# A minibinder against the ribonuclease P protein component from Pseudomonadota

Target sequence: MISSDSSHQQRLRPSQRMHSARDFSACMQNGRRLNGALFRICVRFSSDPETPETPLARIGFAISRKVDKRAVVRNRLKRIAREMFRQHSDLLAGDYVVMAKTEAASADGQALRADLQRLLQRLSR

Starting binder: MEKREELLKKFNEEQEKIVDELAEEFGLDEIKVLAIDYQLDNIMYAIEDFDKEDLKLEYDLKVKDLKENGIELSEKAKEFLEELIREMQ

The two are predicted to dock like this:
């Protein structure tokens, strides 16, 4: 019998976070780019040549001050992206760096989540 | 959850200063600055989850990765982060 527990408060585990600055930079410079209306995701799948071996999807954020100089705005974007990543447990293994377009700074939360949902669905099994 | 919000506020106020000081001291380009800013975000996650062991782990991993890249946190930054760990019950 599968439990009916509907808890969705699965925290982002350390294994799901990028820890290497070199891997982060490599993903930004050499990753496959998927563009949404408000976000861009650079991704390096574990199956790609010369990529780090990782059994899971790992996430990082690159939200530049060029998007908004206010840290509270950038942290809101990061928080929303992290929440969406937590909800997509079936992402293909690899490194994911989420970037924001300048339009994201003034977008409402529903628009931000919808854009990320569409991008992440393309990256799921 | 008042302690969690207190620690998050302290961290958020200091994070940008830590990144700026490292960028200036070590001559970091924009990509490296973004990478280090994200590495500090991992500490924010541990505070949000209110998980002291995760916070200590993320701090240790940050110090290790920075050192592997030739970067050292200032003593002031280290003391600030270590105090956050001590303040979390």
């Amino acid at each position: 019998m599968i439990s009916s527990d509907s808890s969705h408060q699965q925290r982002l585990r350390p294994s799901q976070r990028m820890h290497s600055a070199r891997d982060f930079s490599a993903c930004m410079q050499n990753g496959r780019r998927l563009n949404g209306a408000l976000f861009r995701i650079c991704v390096r799948f574990s199956s790609d040549p010369e990529t780090p071996e990782t059994p899971l999807a790992r996430i990082g954020f690159a939200i530049s001050r060029k998007v908004d100089k206010r840290a509270v705005v950038r942290n809101r974007l990061k928080r929303i992206a992290r929440e969406m990543f937590r909800q997509h447990s079936d992402l293909l293994a690899g490194d994911y760096v989420v970037m924001a377009k300048t339009e994201a700074a003034s977008a409402d939360g529903q628009a931000l989540r919808a854009d990320l949902q569409r991008l992440l669905q393309r990256l799921s099994r | 959850m008042e302690k969690r919000e207190e620690l998050l506020k302290k961290f958020n106020e200091e994070q940008e200063k830590i990144v700026d000081e490292l960028a200036e001291e070590f001559g970091l380009d924009e990509i490296k600055v973004l990478a280090i800013d994200y590495q500090l975000d991992n500490i924010m996650y541990a505070i949000e989850d209110f998980d002291k062991e995760d916070l200590k782990l993320e701090y240790d991993l940050k110090v290790k990765d920075l050192k592997e890249n030739g970067i050292e946190l200032s003593e002031k930054a280290k003391e600030f982060l270590e105090e956050l760990i001590r303040e979390m019950q």

All structures and outcomes below come from a computational model and, however plausible, have not been checked by experiment.

## Binder helix 3 and the target's His19 loop

The first variant, L57Y, replaced a leucine in binder helix 3 that rested against the target's Pro14. Predicted binding was unchanged. The tyrosine only grazed the target's Pro14 and His19, so the larger ring apparently found nothing more to grip.

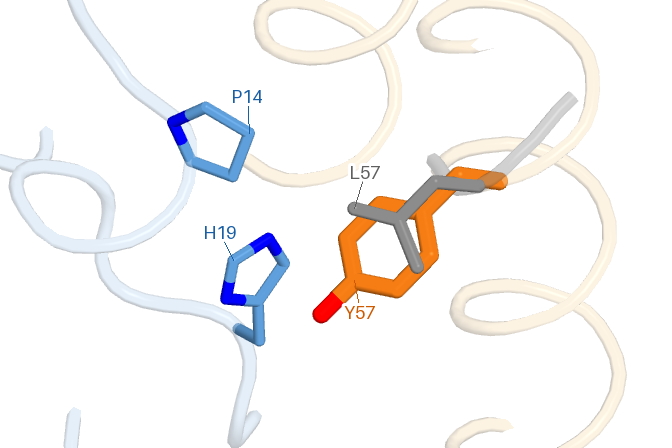
L57Y near the target's Pro14 and His19, with the old side chain gray, the new one orange and target residues blue. The close-ups each come from a single predicted structure, whose polar contacts are dashed; a bond that most other predictions lack is treated as absent in the text.

L61E put a charge in place of a helix 3 leucine that lay against the target's His19. Predicted affinity stayed about level. The glutamate made only glancing contact with His19, while binder Lys62 gained a hydrogen bond to it, which may have offset the lost packing.

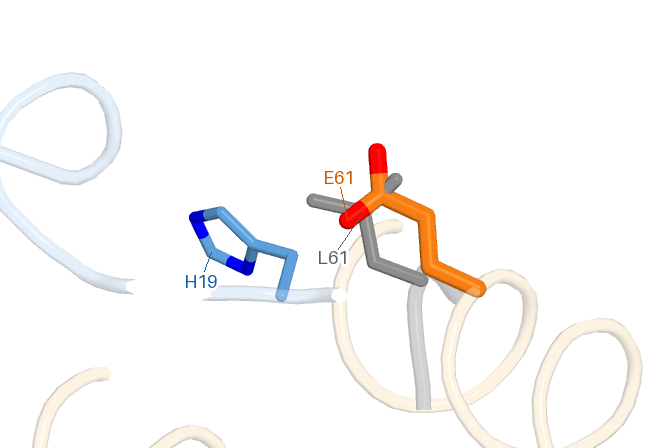
L61E beside the target's His19.

E58D shortened a glutamate that formed a salt bridge with the target's Arg17 and both touched and hydrogen-bonded to its His19. The modelled interface was no better or worse. Aspartate kept the salt bridge and let go of His19, which binder Lys62 engaged instead. The extra reach seemed dispensable.

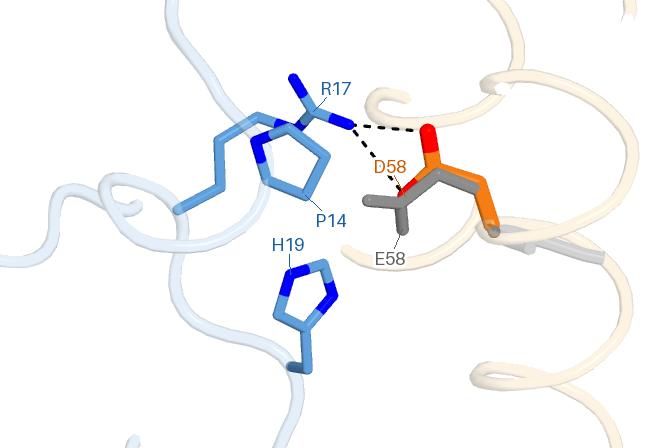
E58D with the target's Pro14, Arg17 and His19.

E58G/D65Q removed that glutamate's side chain and also replaced binder Asp65, which sat against the target's Ser20 and hydrogen-bonded to the backbone of its Ala21. Predicted affinity decreased. Gly58 made no lasting contact, and Gln65 bonded to the His19 backbone instead. Lost anchoring at either position, or glycine's tendency to loosen a helix, could have been responsible. The starting design remained the running best.

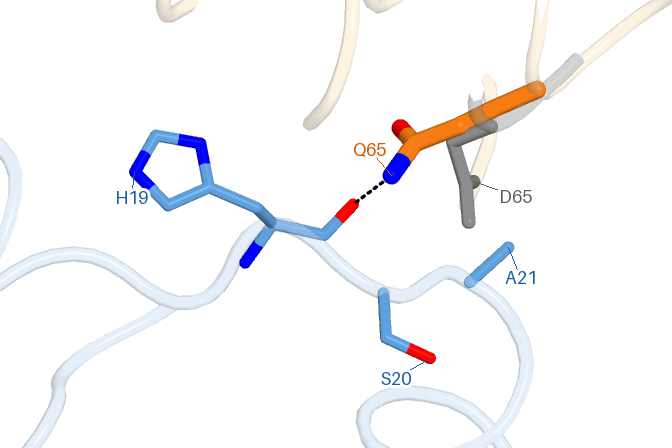
D65Q with the target's His19, Ser20 and Ala21.

## The C-terminal end of binder helix 2

Y45H exchanged a tyrosine nestled among the target's Leu12, Arg17, Phe61 and Arg82. By the model, the variant was about as likely to bind as before. Histidine kept these contacts except Leu12, suggesting that a smaller ring was enough.

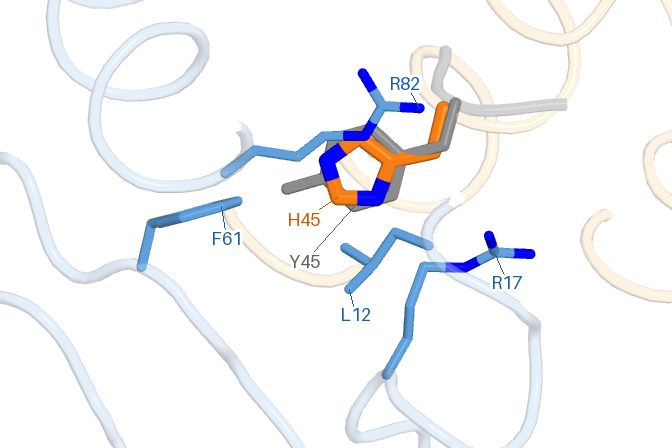
Y45H among the target's Leu12, Arg17, Phe61 and Arg82.

E48P replaced a glutamate that formed a salt bridge with the target's Arg82. Predicted binding held steady. Proline did not engage the target, and some nearby packing loosened while binder Ile31 gained contact with the target's Met28. The salt bridge apparently contributed little. This variant was not carried forward either.

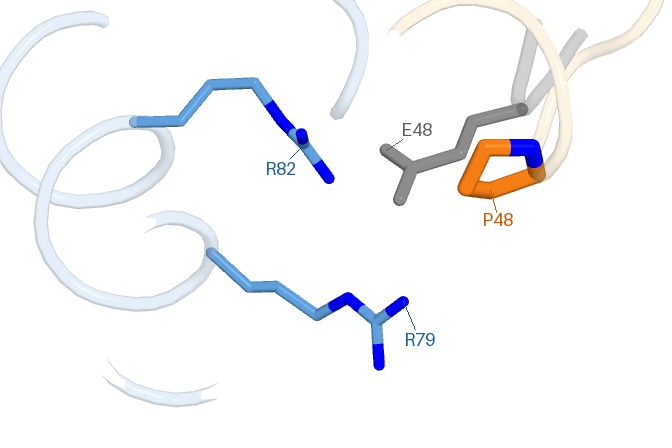
E48P near the target's Arg79 and Arg82.

## Positions spread across the binder's helices

A35E/D54W altered a helix 2 alanine tucked against the target's Ala21 and Phe24, and a helix 3 aspartate paired with its Arg17. The modelled interface deteriorated. Glu35 kept Phe24 and hydrogen-bonded to the target's Ser25 but lost Ala21, while Trp54 traded the salt bridge for packing against the target's Pro14 and Arg17. Binder Glu16 also lost its hold on the target's Arg65. A charge in a snug nonpolar spot may have been costly, but neither substitution was tested alone.

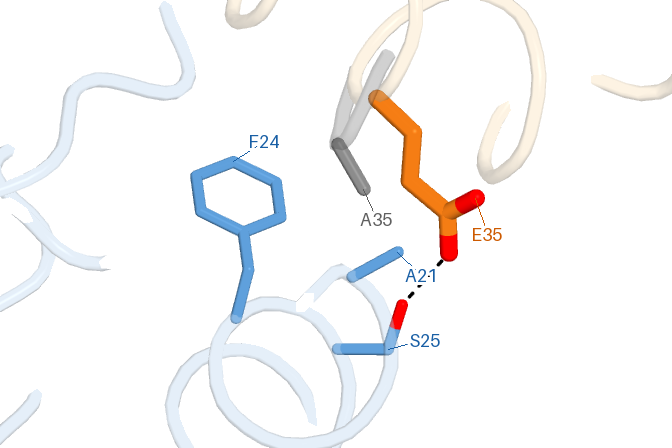
A35E with the target's Ala21, Phe24 and Ser25.

D20E/Q39R changed a helix 1 aspartate that formed a salt bridge with the target's Arg65, and a helix 2 glutamine that hydrogen-bonded to the backbone of its His19. Predicted affinity was lower. Both interactions disappeared, leaving Glu20 just brushing Arg65 and Arg39 just brushing the target's Ala21. Either loss could account for the result, since such bonds depend on side-chain length and direction.

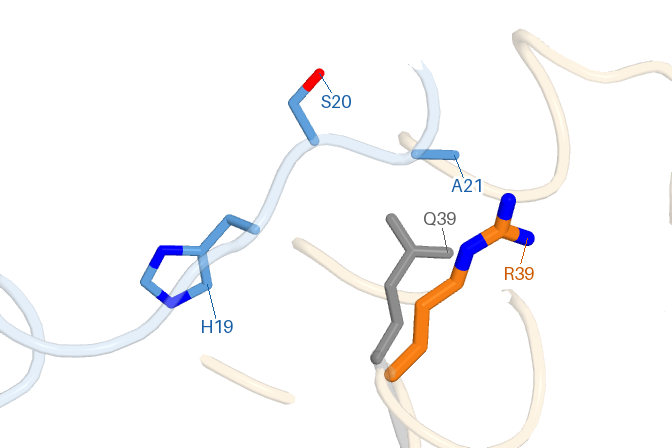
Q39R with the target's His19, Ser20 and Ala21.

L61M returned to the helix 3 leucine beside the target's His19. There was no appreciable change in predicted affinity. Methionine made the same contact, and with glutamate also tolerated, the position looked permissive. The running best was still the starting design.

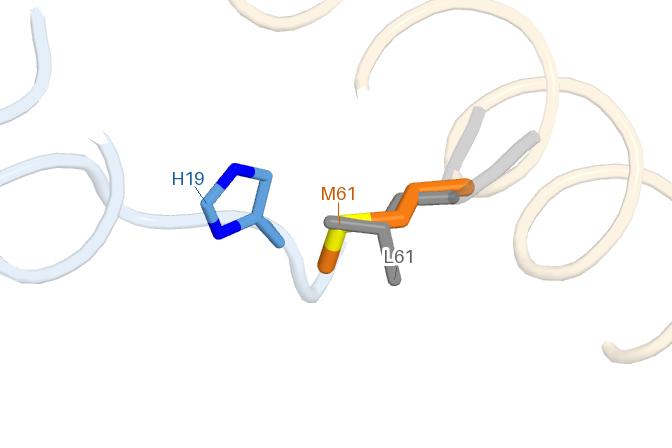
L61M beside the target's His19.

N12R/K32M replaced a helix 1 asparagine that skimmed the target's Asn75 and a helix 2 lysine with no persistent target contact. Predicted affinity increased, and this variant became the running best. Binder Arg12 sat near the target's similarly charged Arg79, Met32 lightly touched its Ala21 and Ser25, and binder Asp49 gained a salt bridge to its Arg11. These contacts did not clearly explain the gain or show which substitution caused it.

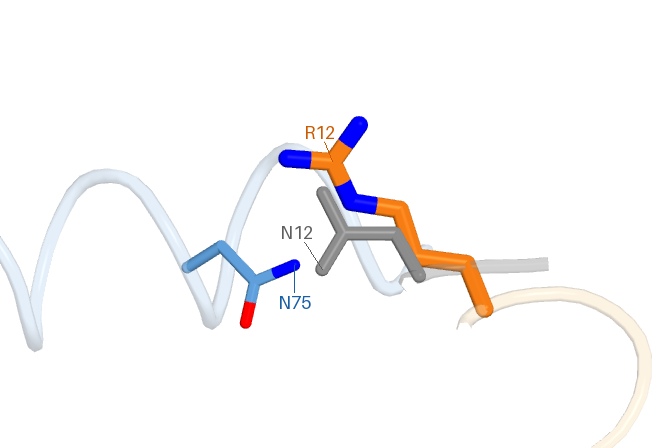
N12R near the target's Asn75.

E58D was tried again on this background, where the glutamate still paired with the target's Arg17 and hydrogen-bonded to its His19. Once more, predicted binding was unchanged. Aspartate retained only the salt bridge, supporting the idea that either acid would serve. The running best kept Glu58.

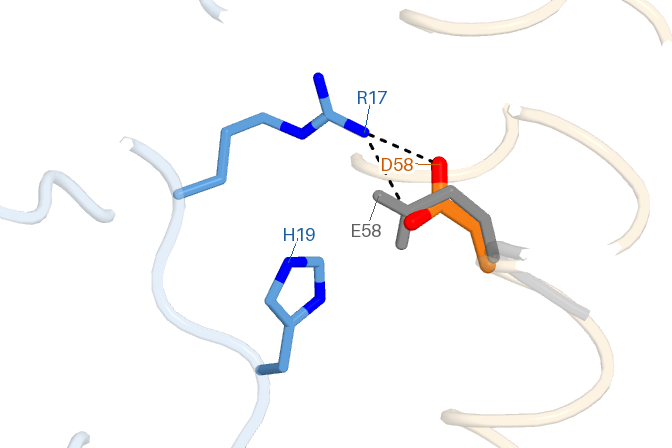
E58D with the target's Arg17 and His19.

## Binder helix 2 along the target's strand and helices

I31T/Y38K changed two residues of helix 2. Ile31 had lain along the target's Ser25, Met28 and Gln29. Tyr38 had sat against its Met18, Phe24, Gly60 and Phe61, hydrogen-bonding to the backbone of its Ile59. The variant was far less likely to bind, by the model. Thr31 reached only Ser25, and Lys38 lost Phe61 and the Ile59 bond, though it bonded to the Met18 backbone. Shrinking one hydrophobic contact and placing a charge in a largely nonpolar pocket could both have hurt.

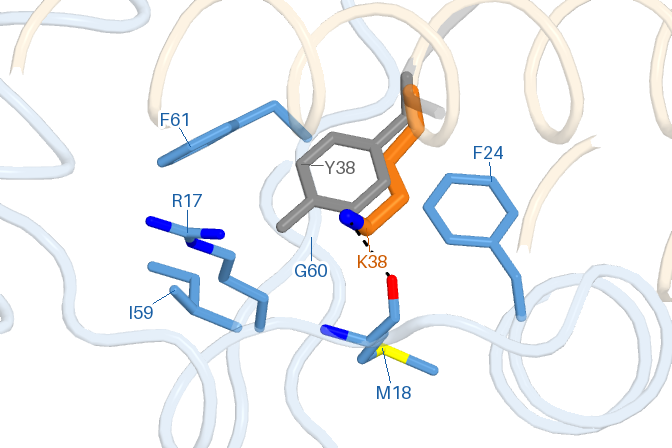
Y38K among the target's Arg17, Met18, Phe24, Ile59, Gly60 and Phe61.

Y38F removed only the hydroxyl of that tyrosine, the group able to bond to the target's Ile59 backbone. The modelled interface improved, making this the running best. Phenylalanine kept the ring's contacts and nestled against Ile59 as well, while binder Glu30 and Asn42 gained hydrogen bonds to the target's Ser64 and Arg17, respectively. The pocket seemed to prefer a nonpolar ring, perhaps because the hydroxyl's bond did not repay the cost of taking it out of water.

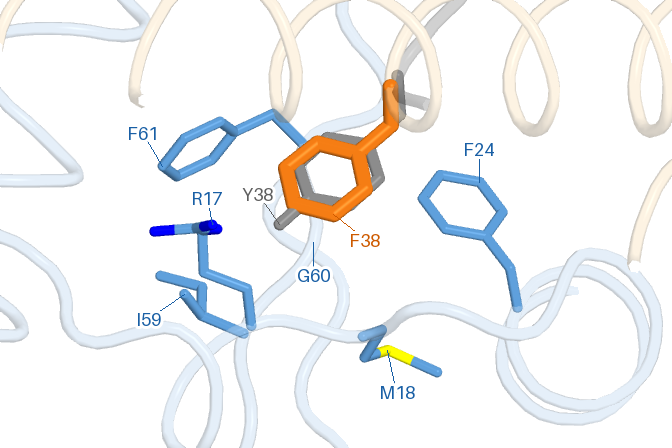
Y38F among the target's Arg17, Met18, Phe24, Ile59, Gly60 and Phe61.

E48K reversed the charge of the binder glutamate paired with the target's Arg82. Predicted affinity was higher, and the substitution joined the running best. Lys48 lay near Arg82, which would ordinarily be repulsive, so the local contact did not explain the result. A small shift in fit may have helped: binder Phe38, Gln39 and Phe50 gained contacts with the target's Arg17, Ala21 and Pro14, respectively, although some others were lost. As with proline, the salt bridge appeared expendable.

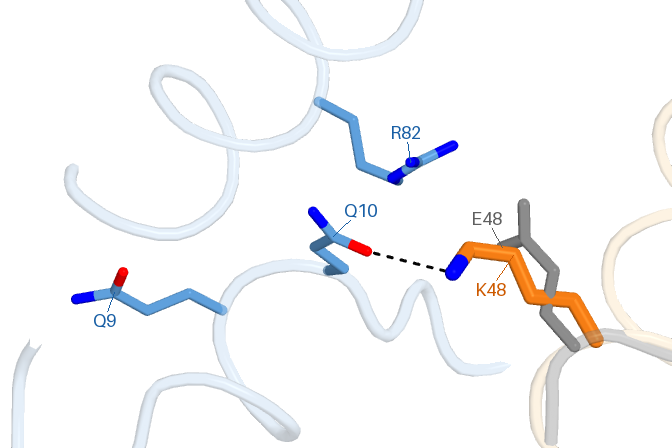
E48K near the target's Gln9, Gln10 and Arg82.

L34F enlarged a leucine seated against the target's Met28, Ala62 and Ser64. Predicted binding was reduced, and the substitution was dropped. The ring kept those contacts and also reached the target's Phe24, but binder Glu30 lost its hydrogen bond to Ser64 and binder Gln39 its contact with the target's Ala21. The added bulk may have nudged helix 2 out of position.

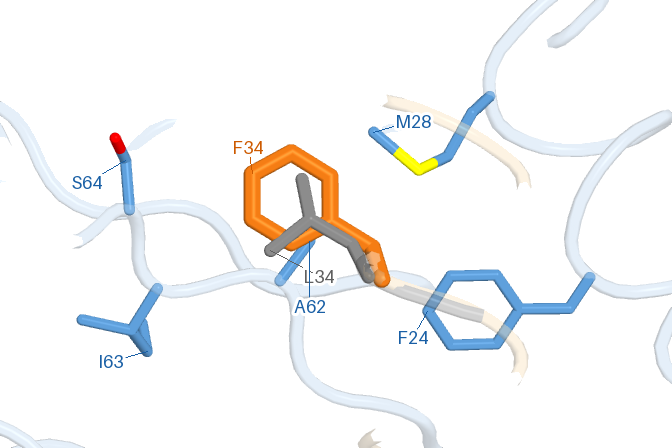
L34F with the target's Phe24, Met28, Ala62, Ile63 and Ser64.

Y45F took the hydroxyl from the binder tyrosine now lying against the target's Leu12, Arg17 and Arg82. Predicted affinity neither rose nor fell appreciably, and Tyr45 stayed. Phenylalanine made the same contacts, so, as with histidine, the exact ring seemed to matter little.

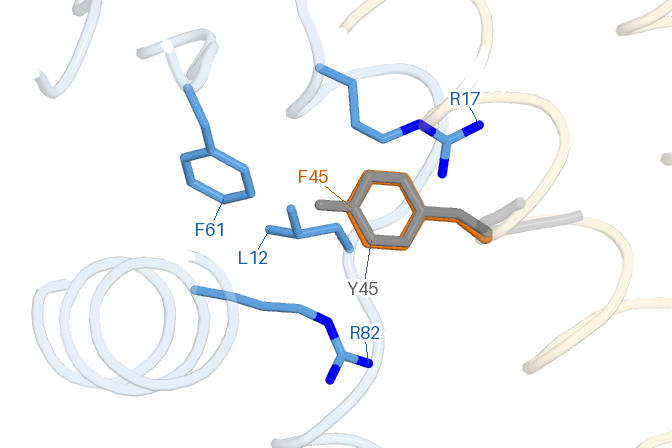
Y45F among the target's Leu12, Arg17, Phe61 and Arg82.

## The whole interface

The overall best design carried N12R/K32M/Y38F/E48K. It was far more likely to bind than the starting design, by the model, and its interface was predicted with confidence.

Final binder: MEKREELLKKFREEQEKIVDELAEEFGLDEIMVLAIDFQLDNIMYAIKDFDKEDLKLEYDLKVKDLKENGIELSEKAKEFLEELIREMQ

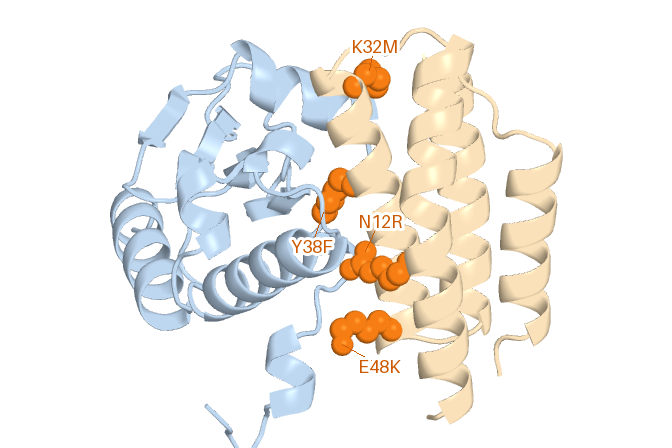
The final complex, with the target pale blue, the binder pale orange and side chains that differ from the start as orange spheres.

The predictions favor a hydrophobic core on binder helix 2. Position 38 did best as phenylalanine, in the pocket formed by the target's Met18, Phe24 and Ile59 to Phe61. Beside it, leucine suited position 34 better than a larger ring. Ile31 and Ala35 seem worth keeping, though they were changed only in paired substitutions.

Around this core, the modelled interface relies on binder acids meeting basic target residues: Glu16 and Asp20 at Arg65, Asp37 and Asp41 at Lys78, and glutamate or aspartate at position 58 facing Arg17. Binder Gln39, Asn42 and Asp65 add hydrogen bonds to the target backbone from Met18 to Ala21. Many of these roles were never tested individually. Not every opposite charge helped, since lysine was favored over glutamate at position 48, and Arg12 and Met32 were favored as a pair for unclear reasons.

Binder position 45 accepted each ring tried, and positions 57 and 61 tolerated change without gain. The predictions argue against extra bulk at position 34 and, more tentatively, against charges at positions 35 and 38, a smaller polar residue at 31, and changes that break the polar contacts at 20, 39, 58 and 65 without replacing them.